The target is a Cse2-family CRISPR-associated protein from Rhodococcus.

Target sequence: MHSPRDHKLGNRVAHRAKRLSALRRWEYPTVDRAVIAVTEGADEDDYLLYALAGKAFTIWHSGRSDVHYGKTGTGLGRAMRQLGRAGAYGPRDPRAERALATLLDADTPHRLAAALDSVMAAVSGVDHPPHWETLISDLRDWHNPTRRDQVRLRWGQQFYTAPPKPTEPTD

Starting nanobody, numbered sequentially along the chain: QVQLAESGGGLVQPGGSLRLSCSASGGISSPLAMGWYRQAPGKQRELVASIFMRLGGPTNYADSVKGRFTISRDNVEKRVYLEMNNLKPEDTAVYYCNAFRRRQFYWGQGTQVTVSS

Predicted starting complex, target first:
């Protein structure tokens, strides 16, 4: 379970970002009216994190009428595993592997923001988004330089691992 | 670049044991993490176990192998091992060694493990 702070931000992003399609055009690290509206009441320290996650949410939901919150435990790498074409998804699709490599190679906040935009545009057509609270927690960790490689490993492992079978008995 | 060499696969009866080994060579620095994935016929590749290479680094296991498989490391030789006990037919797969270093994933060629009577 992620921290209560990240849980609160996840709920706020899902609720507000759906209404603010202009956030899709937001660029790190500017402050405009769409960012201010999504971050209303948020801690100043979470401002850019909220904007990054809100933009990702808005990109993914473009053209969708329903809000999708993502399944608990579905990180960005697992969402990217859905990329591909008939017969070759995720690790079996070189384009999906290249998208992962580009995401993992980002080494500054502005490069991460750009890579995230590209990734979210690519996954906007897949059936399941990342769990937004998980994404927020991962983005928080990524912006801590001492934890950044652990985030990269987590995303890569999610991409390279088949998801658990949801109907299988647990014992 | 990092080169990975696996060994130790083979044919074993249900309930049997195998020990896989993987060595990493090349590169200036040790990998951050190493691990084992497997891919059964007709299925997608899945993580089996991973280990951080630093002293005291954590391990991670797939639920399907917890209690039966043990991953370990030898940092002097830059090797990882997978001890597989109480093997079941569903463990039949090609097992791939994996390393994560400097933001990139590296893969071995794979070693076949077959569990059948």
């Amino acid at each position: 379970m992620h921290s209560p702070r990240d849980h609160k931000l996840g709920n706020r992003v899902a609720h507000r970002a759906k209404r603010l399609s202009a956030l899709r055009r937001w660029e790190y690290p500017t402050v405009d009216r769409a960012v201010i509206a999504v971050t209303e009441g948020a801690d100043e320290d979470d401002y850019l994190l909220y904007a990054l996650a809100g933009k990702a949410f808005t990109i993914w939901h473009s053209g969708r009428s329903d809000v999708h919150y993502g399944k608990t435990g579905t990180g960005l790498g697992r969402a990217m595993r859905q990329l591909g074409r008939a017969g070759a998804y995720g690790p079996r699709d070189p384009r999906a592997e290249r998208a992962l490599a580009t995401l993992l190679d980002a080494d500054t906040p502005h490069r991460l923001a750009a890579a995230l935009d590209s990734v979210m545009a690519a996954v906007s057509g897949v059936d399941h988004p990342p769990h937004w609270e998980t994404l927020i927690s991962d983005l928080r960790d990524w912006h801590n330089p001492t934890r950044r490689d652990q985030v990269r490993l987590r995303w890569g492992q999610q991409f390279y691992t088949a998801p658990p079978k949801p109907t299988e008995p647990t014992d | 670049q990092v080169q990975l060499a696996e060994s130790g696969g083979g044919l074993v009866q249900p309930g049997g044991s195998l020990r896989l080994s993987c060595s990493a060579s090349g590169g200036i620095s040790s990998p951050l993490a190493m691990g084992w994935y497997r891919q059964a016929p007709g299925k997608q590749r899945e993580l089996v176990a991973s280990i951080f290479m630093r002293l005291g680094g954590p391990t991670n296991y797939a639920d399907s192998v917890k209690g039966r498989f043990t991953i370990s490391r030898d940092n002097v030789e830059k090797r990882v091992y997978l001890e597989m006990n109480n093997l079941k037919p569903e463990d039949t797969a090609v097992y791939y060694c994996n390393a994560f270093r400097r933001r990139q994933f590296y893969w071995g060629q794979g070693t076949q493990v077959t569990v059948s009577s």

All structures and binding effects described here are computational predictions, not experimental measurements.

## Variant 1: position 100

Mutating F to M at position 100, in the binder's CDR3, makes predicted binding weaker than in the starting design. F100 rests against target R152 and L153, which lie in a helix. The variant gives no reliable model of the complex, but flexible methionine may cover this surface less well than a flat ring.

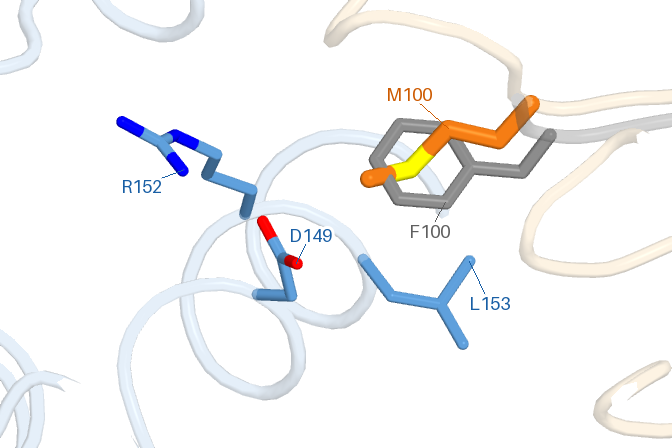
F to M at binder position 100, with the old side chain in gray, the new one in orange and target D149, R152 and L153 in blue. The close-ups each come from a single predicted structure, whose polar contacts are dashed; the text follows the consensus of the predictions, so the two can differ.

## Variant 2: positions 31, 34 and 55

This variant combines P to F at position 31 and M to V at position 34, both in CDR1, with L to G at position 55 in CDR2. Predicted binding is weaker. None of the original residues touches the target consistently, and the new complex is uncertain, so contacts do not explain the loss.

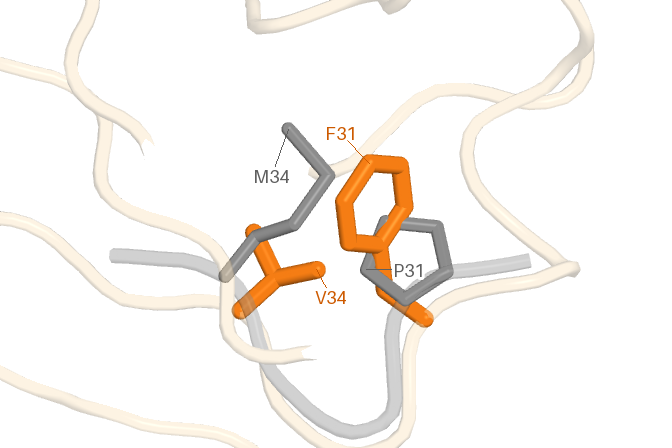
P to F at position 31 and M to V at position 34, with no target residue close enough to be drawn.

## Variant 3: position 100

With F to W at position 100, predicted binding is weaker. Tryptophan keeps an aromatic face for target R152 and L153, yet no dependable binding arrangement emerges. Its larger double ring may fit poorly where phenylalanine sits.

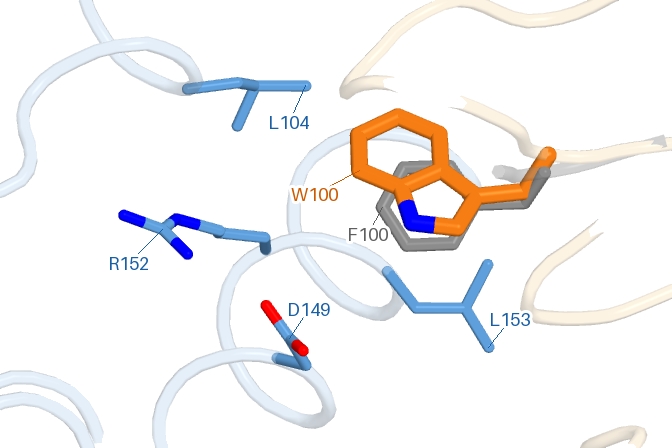
F to W at position 100, beside target L104, D149, R152 and L153.

## Variant 4: position 105

Weaker predicted binding follows F to W at position 105 in CDR3. The binder's F105 lies against target L104, L153, G156 and Y160, a largely nonpolar patch well suited to a phenyl ring. The variant cannot be placed with confidence, and the extra bulk may crowd this site.

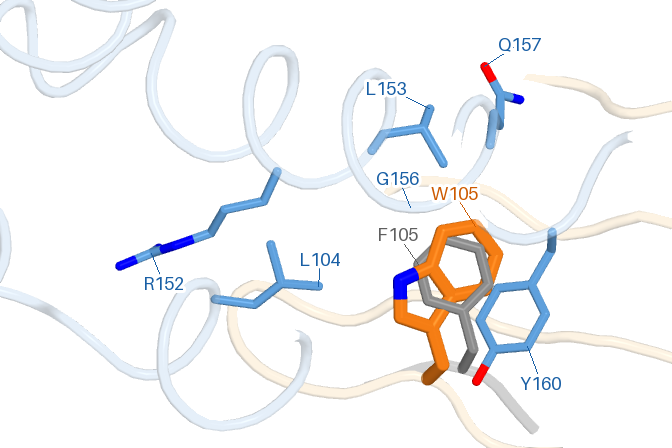
F to W at position 105, among target L104, R152, L153, G156, Q157 and Y160.

## Variant 5: position 50

Changing S to V at position 50, in CDR2, gives weaker predicted binding. The binder's S50 forms a hydrogen bond with target Q157. Valine has no hydroxyl to supply that bond, a plausible cause, although the variant's own contacts are unresolved.

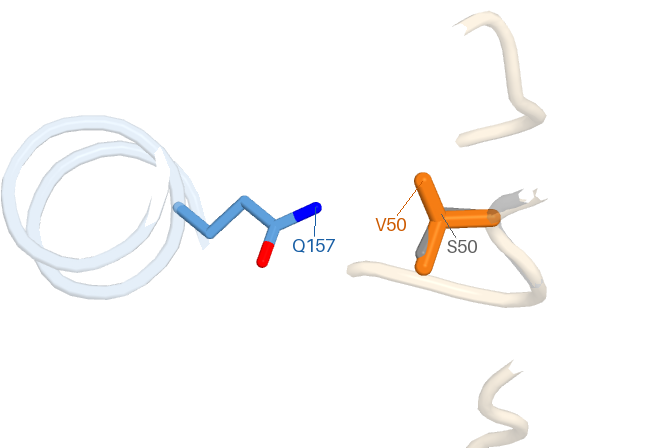
S to V at position 50 near target Q157, with the variant laid onto the earlier design's pose.

## Variant 6: position 50

Predicted binding is also weaker with S to N at position 50. Asparagine can form hydrogen bonds, but its amide is larger and reaches farther than the serine hydroxyl that meets target Q157. No reliable complex is obtained, and polarity alone appears insufficient here.

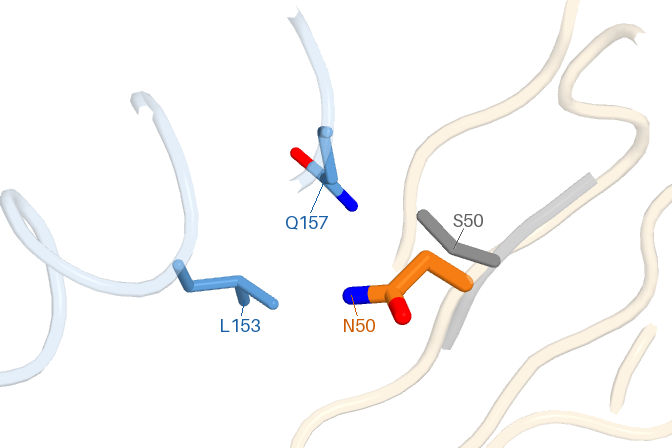
S to N at position 50, beside target L153 and Q157.

## Variant 7: position 52

The mutation F to I at position 52, in CDR2, makes predicted binding stronger. F52 lies against target Q150 and L153, whereas I52 only grazes L153. Reduced contact does not itself explain the gain, though a smaller hydrophobic side chain may let neighboring residues settle more easily. This variant becomes the current lead, and I52 is carried forward.

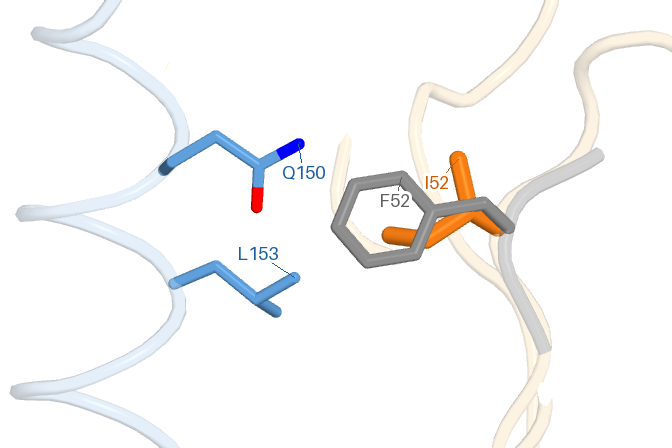
F to I at position 52, beside target Q150 and L153.

## Variant 8: position 33

With A to W at position 33, in CDR1, predicted binding is much weaker than in the current lead. The binder's A33 sets its methyl group against target L153. The variant has no well-defined placement, suggesting that this arrangement leaves too little room for an indole ring.

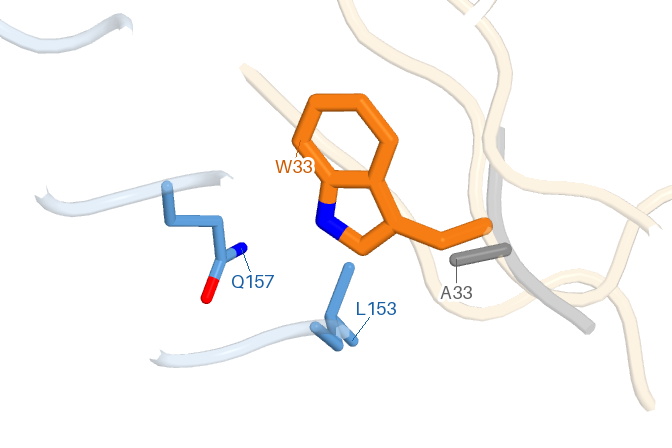
A to W at position 33, near target L153 and Q157.

## Variant 9: position 50

Replacing S with G at position 50 leaves predicted binding weaker. The hydrogen bond to target Q157 disappears, and G50 makes no lasting contact in its place. Because glycine adds no bulk, this result points to the value of the serine side chain itself.

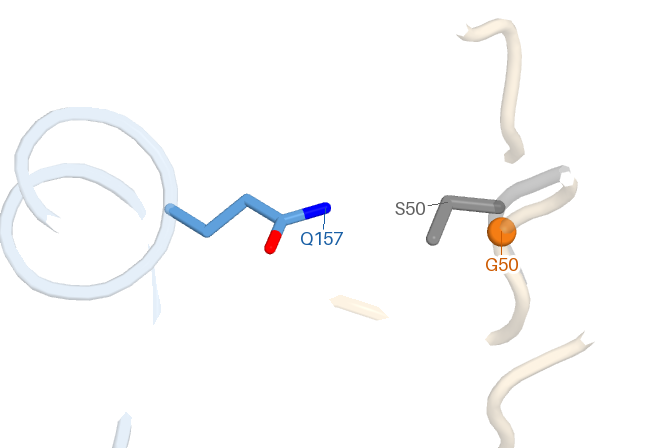
S to G at position 50, opposite target Q157.

## Variant 10: position 103

Predicted binding is stronger with R to K at position 103 in CDR3. In the current lead, R103 forms a salt bridge with target D107 and lies against the similarly charged R152. K103 remains near R152 but pairs with target D105, hydrogen bonds to that residue's backbone and contacts target L104. Elsewhere, binder L47 gains a backbone hydrogen bond to target T161.

Lysine keeps the positive charge in a slimmer group, which may fit this acidic edge better. The variant becomes the current lead, carrying I52 and K103.

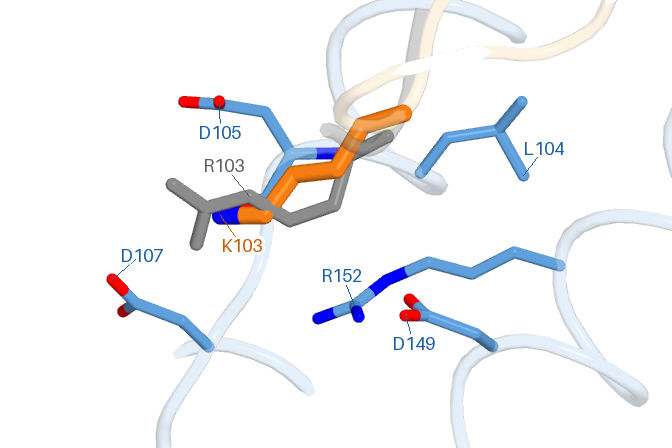
R to K at position 103, among target L104, D105, D107, D149 and R152.

## Variant 11: positions 33, 50 and 103

Together, A to W at position 33, S to G at position 50 and K to R at position 103 make predicted binding much weaker. The mutations alter the residues that meet target L153, Q157 and D105, respectively, and no trustworthy complex results. Each new residue has already compared unfavorably in a single exchange, so all three may contribute.

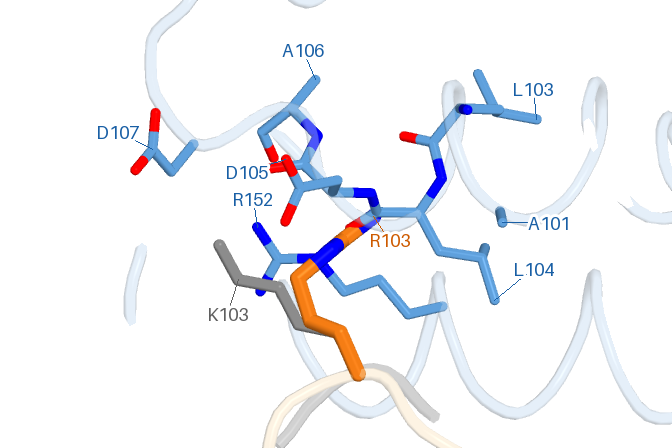
K to R at position 103 near target L104, D105, D107 and R152, with the variant laid onto the earlier design's pose.

## Variant 12: position 33

Introduced alone into the current lead, A to W at position 33 again gives much weaker predicted binding. The small alanine contact with target L153 gives way to an unresolved interface. Having lysine at binder position 103 is evidently not enough to accommodate the tryptophan.

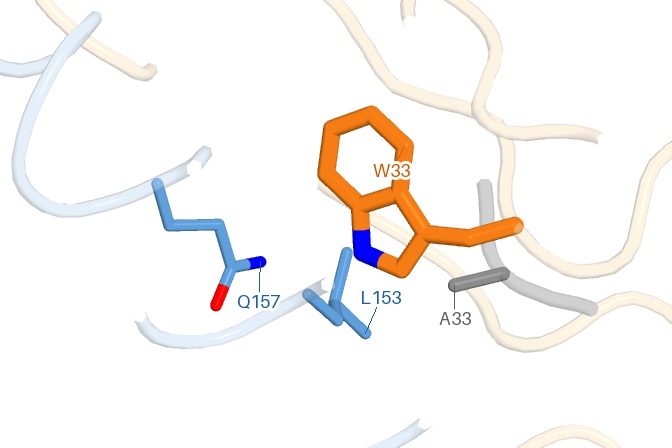
A to W at position 33, with target L153 and Q157 alongside.

## Variant 13: positions 33, 55 and 100

This variant joins A to W at position 33, L to G at position 55 and F to Y at position 100. Predicted binding is much stronger, and the binder shifts on the target.

Where A33 touched only target L153, W33 spans target L104, L153 and G156. Binder position 100 leaves target R152 and L153: Y100 rests on target A101 and L104 and hydrogen bonds to D105 and the backbone of A101. Position 55 has no persistent target contact before or after.

The shift also brings binder L32 against target R152, L47 against Q157 and S50 against L153. The backbone hydrogen bonds from binder R45 and L47 to target A162 and T161 are lost, as is the contact of K103 with target L104.

One interpretation is that tyrosine, with its added hydroxyl, favors a new position and frees space for W33 on the nonpolar patch. That would fit the poor results for W33 alongside F100, but neither Y100 nor G55 is tested alone, so the gain belongs to the combination. All three mutations pass into the current lead.

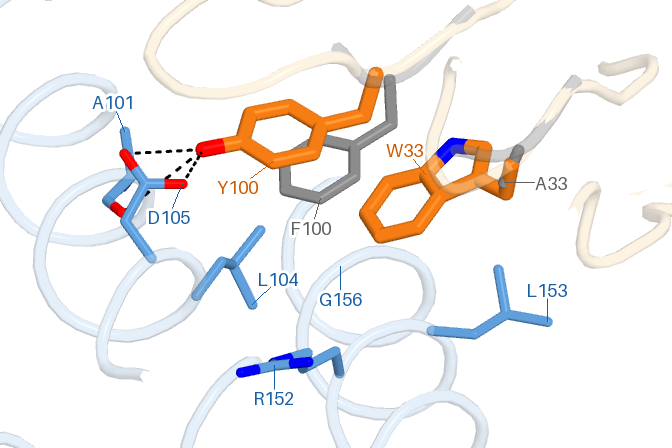
F to Y at position 100 and A to W at position 33 among target A101, L104, D105, R152, L153 and G156, with the old binder laid onto the new pose.

## Variant 14: positions 50, 58 and 105

Predicted binding is much weaker with S to N at position 50, P to R at position 58 in CDR2 and F to E at position 105. In the current lead, S50 meets target L153 and Q157, P58 touches Q150, and F105 covers target E97, L100, A101, L104 and Y160.

The new complex is uncertain. Glutamate would put a negative charge on a mostly nonpolar surface beside E97, a likely penalty. However, N50 was unfavorable earlier, and the effects are not separated.

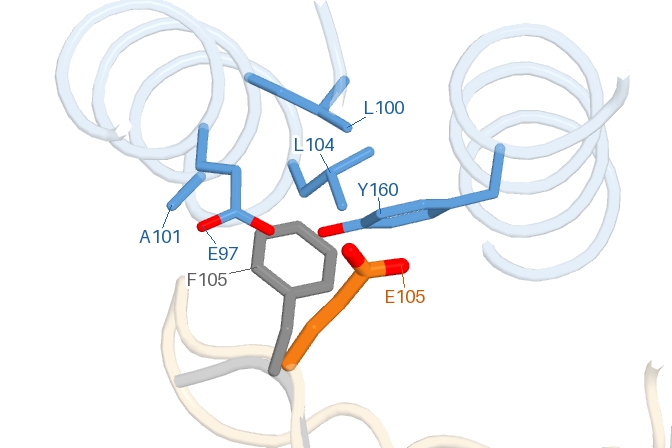
F to E at position 105 among target E97, L100, A101, L104 and Y160, with the variant laid onto the earlier design's pose.

## Variant 15: position 58

With P to V at position 58, predicted binding is essentially unchanged. Both compact, nonpolar side chains rest against target Q150. Binder R45 regains its backbone hydrogen bond to target A162 without a clear benefit, and the current lead keeps P58.

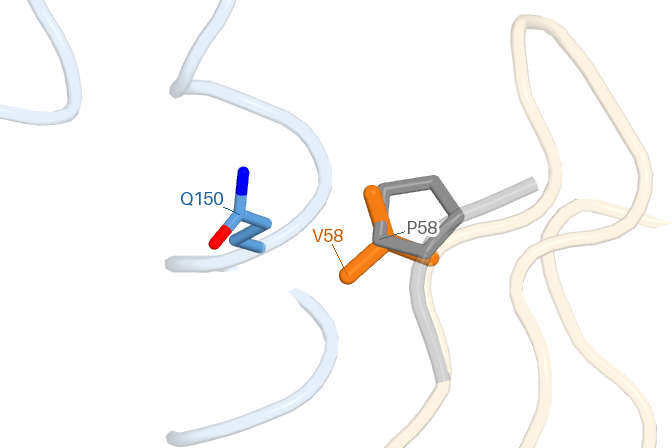
P to V at position 58, beside target Q150.

## Variant 16: positions 32, 50 and 102

The combination of L to I at position 32 in CDR1, S to T at position 50 and R to Y at position 102 in CDR3 yields much weaker predicted binding. I32 keeps the contact with target D149 but loses R152. T50 still touches target L153 but, despite its hydroxyl, no longer hydrogen bonds to Q157. Y102 lies against target D105, whereas R102 only brushed D105 and D107.

Binder N60 also loses its hydrogen bond to target Q157, and Y100 loses both its packing and its hydrogen bond with target A101. These scattered losses suggest a disturbed fit that cannot be assigned to one mutation.

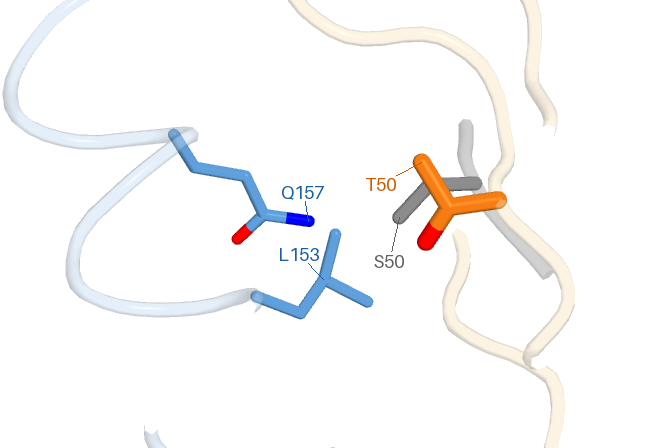
S to T at position 50, beside target L153 and Q157.

## Variant 17: positions 32, 52 and 103

Mutating L to D at position 32, I to L at position 52 and K to F at position 103 makes predicted binding much weaker. In the current lead, L32 touches target D149 and R152, I52 meets D149, Q150 and L153, and K103 has a backbone hydrogen bond with target D105.

No convincing placement is found for the variant. D32 might be repelled by target D149, and F103 removes a positive charge near an acidic edge, but the individual contributions remain unknown.

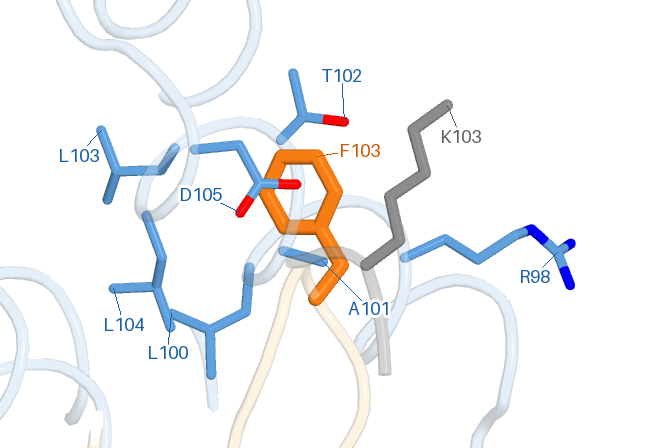
K to F at position 103 near target A101, L104 and D105, with the variant laid onto the earlier design's pose.

## The resulting design

Variant 13 is the best design overall, with a confidently modelled interface and much stronger predicted binding than the starting nanobody. It carries A to W at position 33, F to I at 52, L to G at 55, F to Y at 100 and R to K at 103.

Final sequence: QVQLAESGGGLVQPGGSLRLSCSASGGISSPLWMGWYRQAPGKQRELVASIIMRGGGPTNYADSVKGRFTISRDNVEKRVYLEMNNLKPEDTAVYYCNAYRRKQFYWGQGTQVTVSS

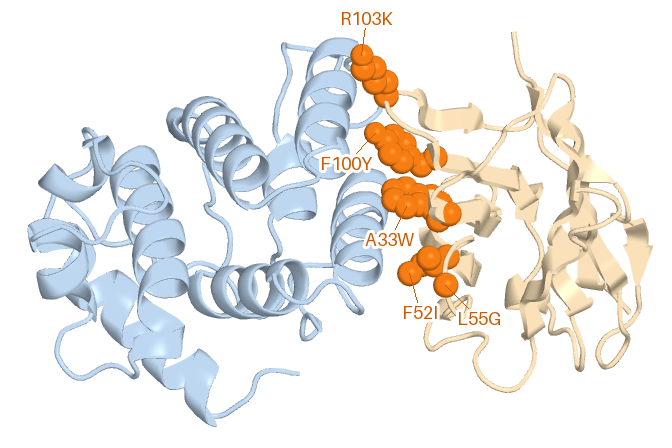
The whole final complex, with the target in pale blue, the binder in pale orange and the side chains that differ from the start as orange spheres.

## What this target wants from a binder

The predictions favor aromatic coverage of the helical surface around target A101, L104, L153, G156 and Y160. Binder W33, Y100 and F105 cover much of it, with framework Y37 and W107 also resting on Y160. W33 is favored only in the company of Y100 and G55, with the binder in its shifted position.

Around this core, the predictions favor precisely placed polar groups. Binder S50 and N60 hydrogen bond to target Q157, and the tyrosine at position 100 bonds to target A101 and D105. Lysine is preferred to arginine at binder position 103, near target D105, while binder R54 forms a salt bridge with target D149. Aliphatic side chains suit the neighboring surface from target D149 to L153: leucine at binder position 32, isoleucine rather than phenylalanine at 52, and either proline or valine at 58.

The predictions disfavor replacing binder S50, placing methionine or tryptophan at position 100, enlarging F105 to tryptophan, and adding W33 on its own. Acidic residues at binder positions 32 and 105 also look unsuitable, although that evidence comes only from combined mutations.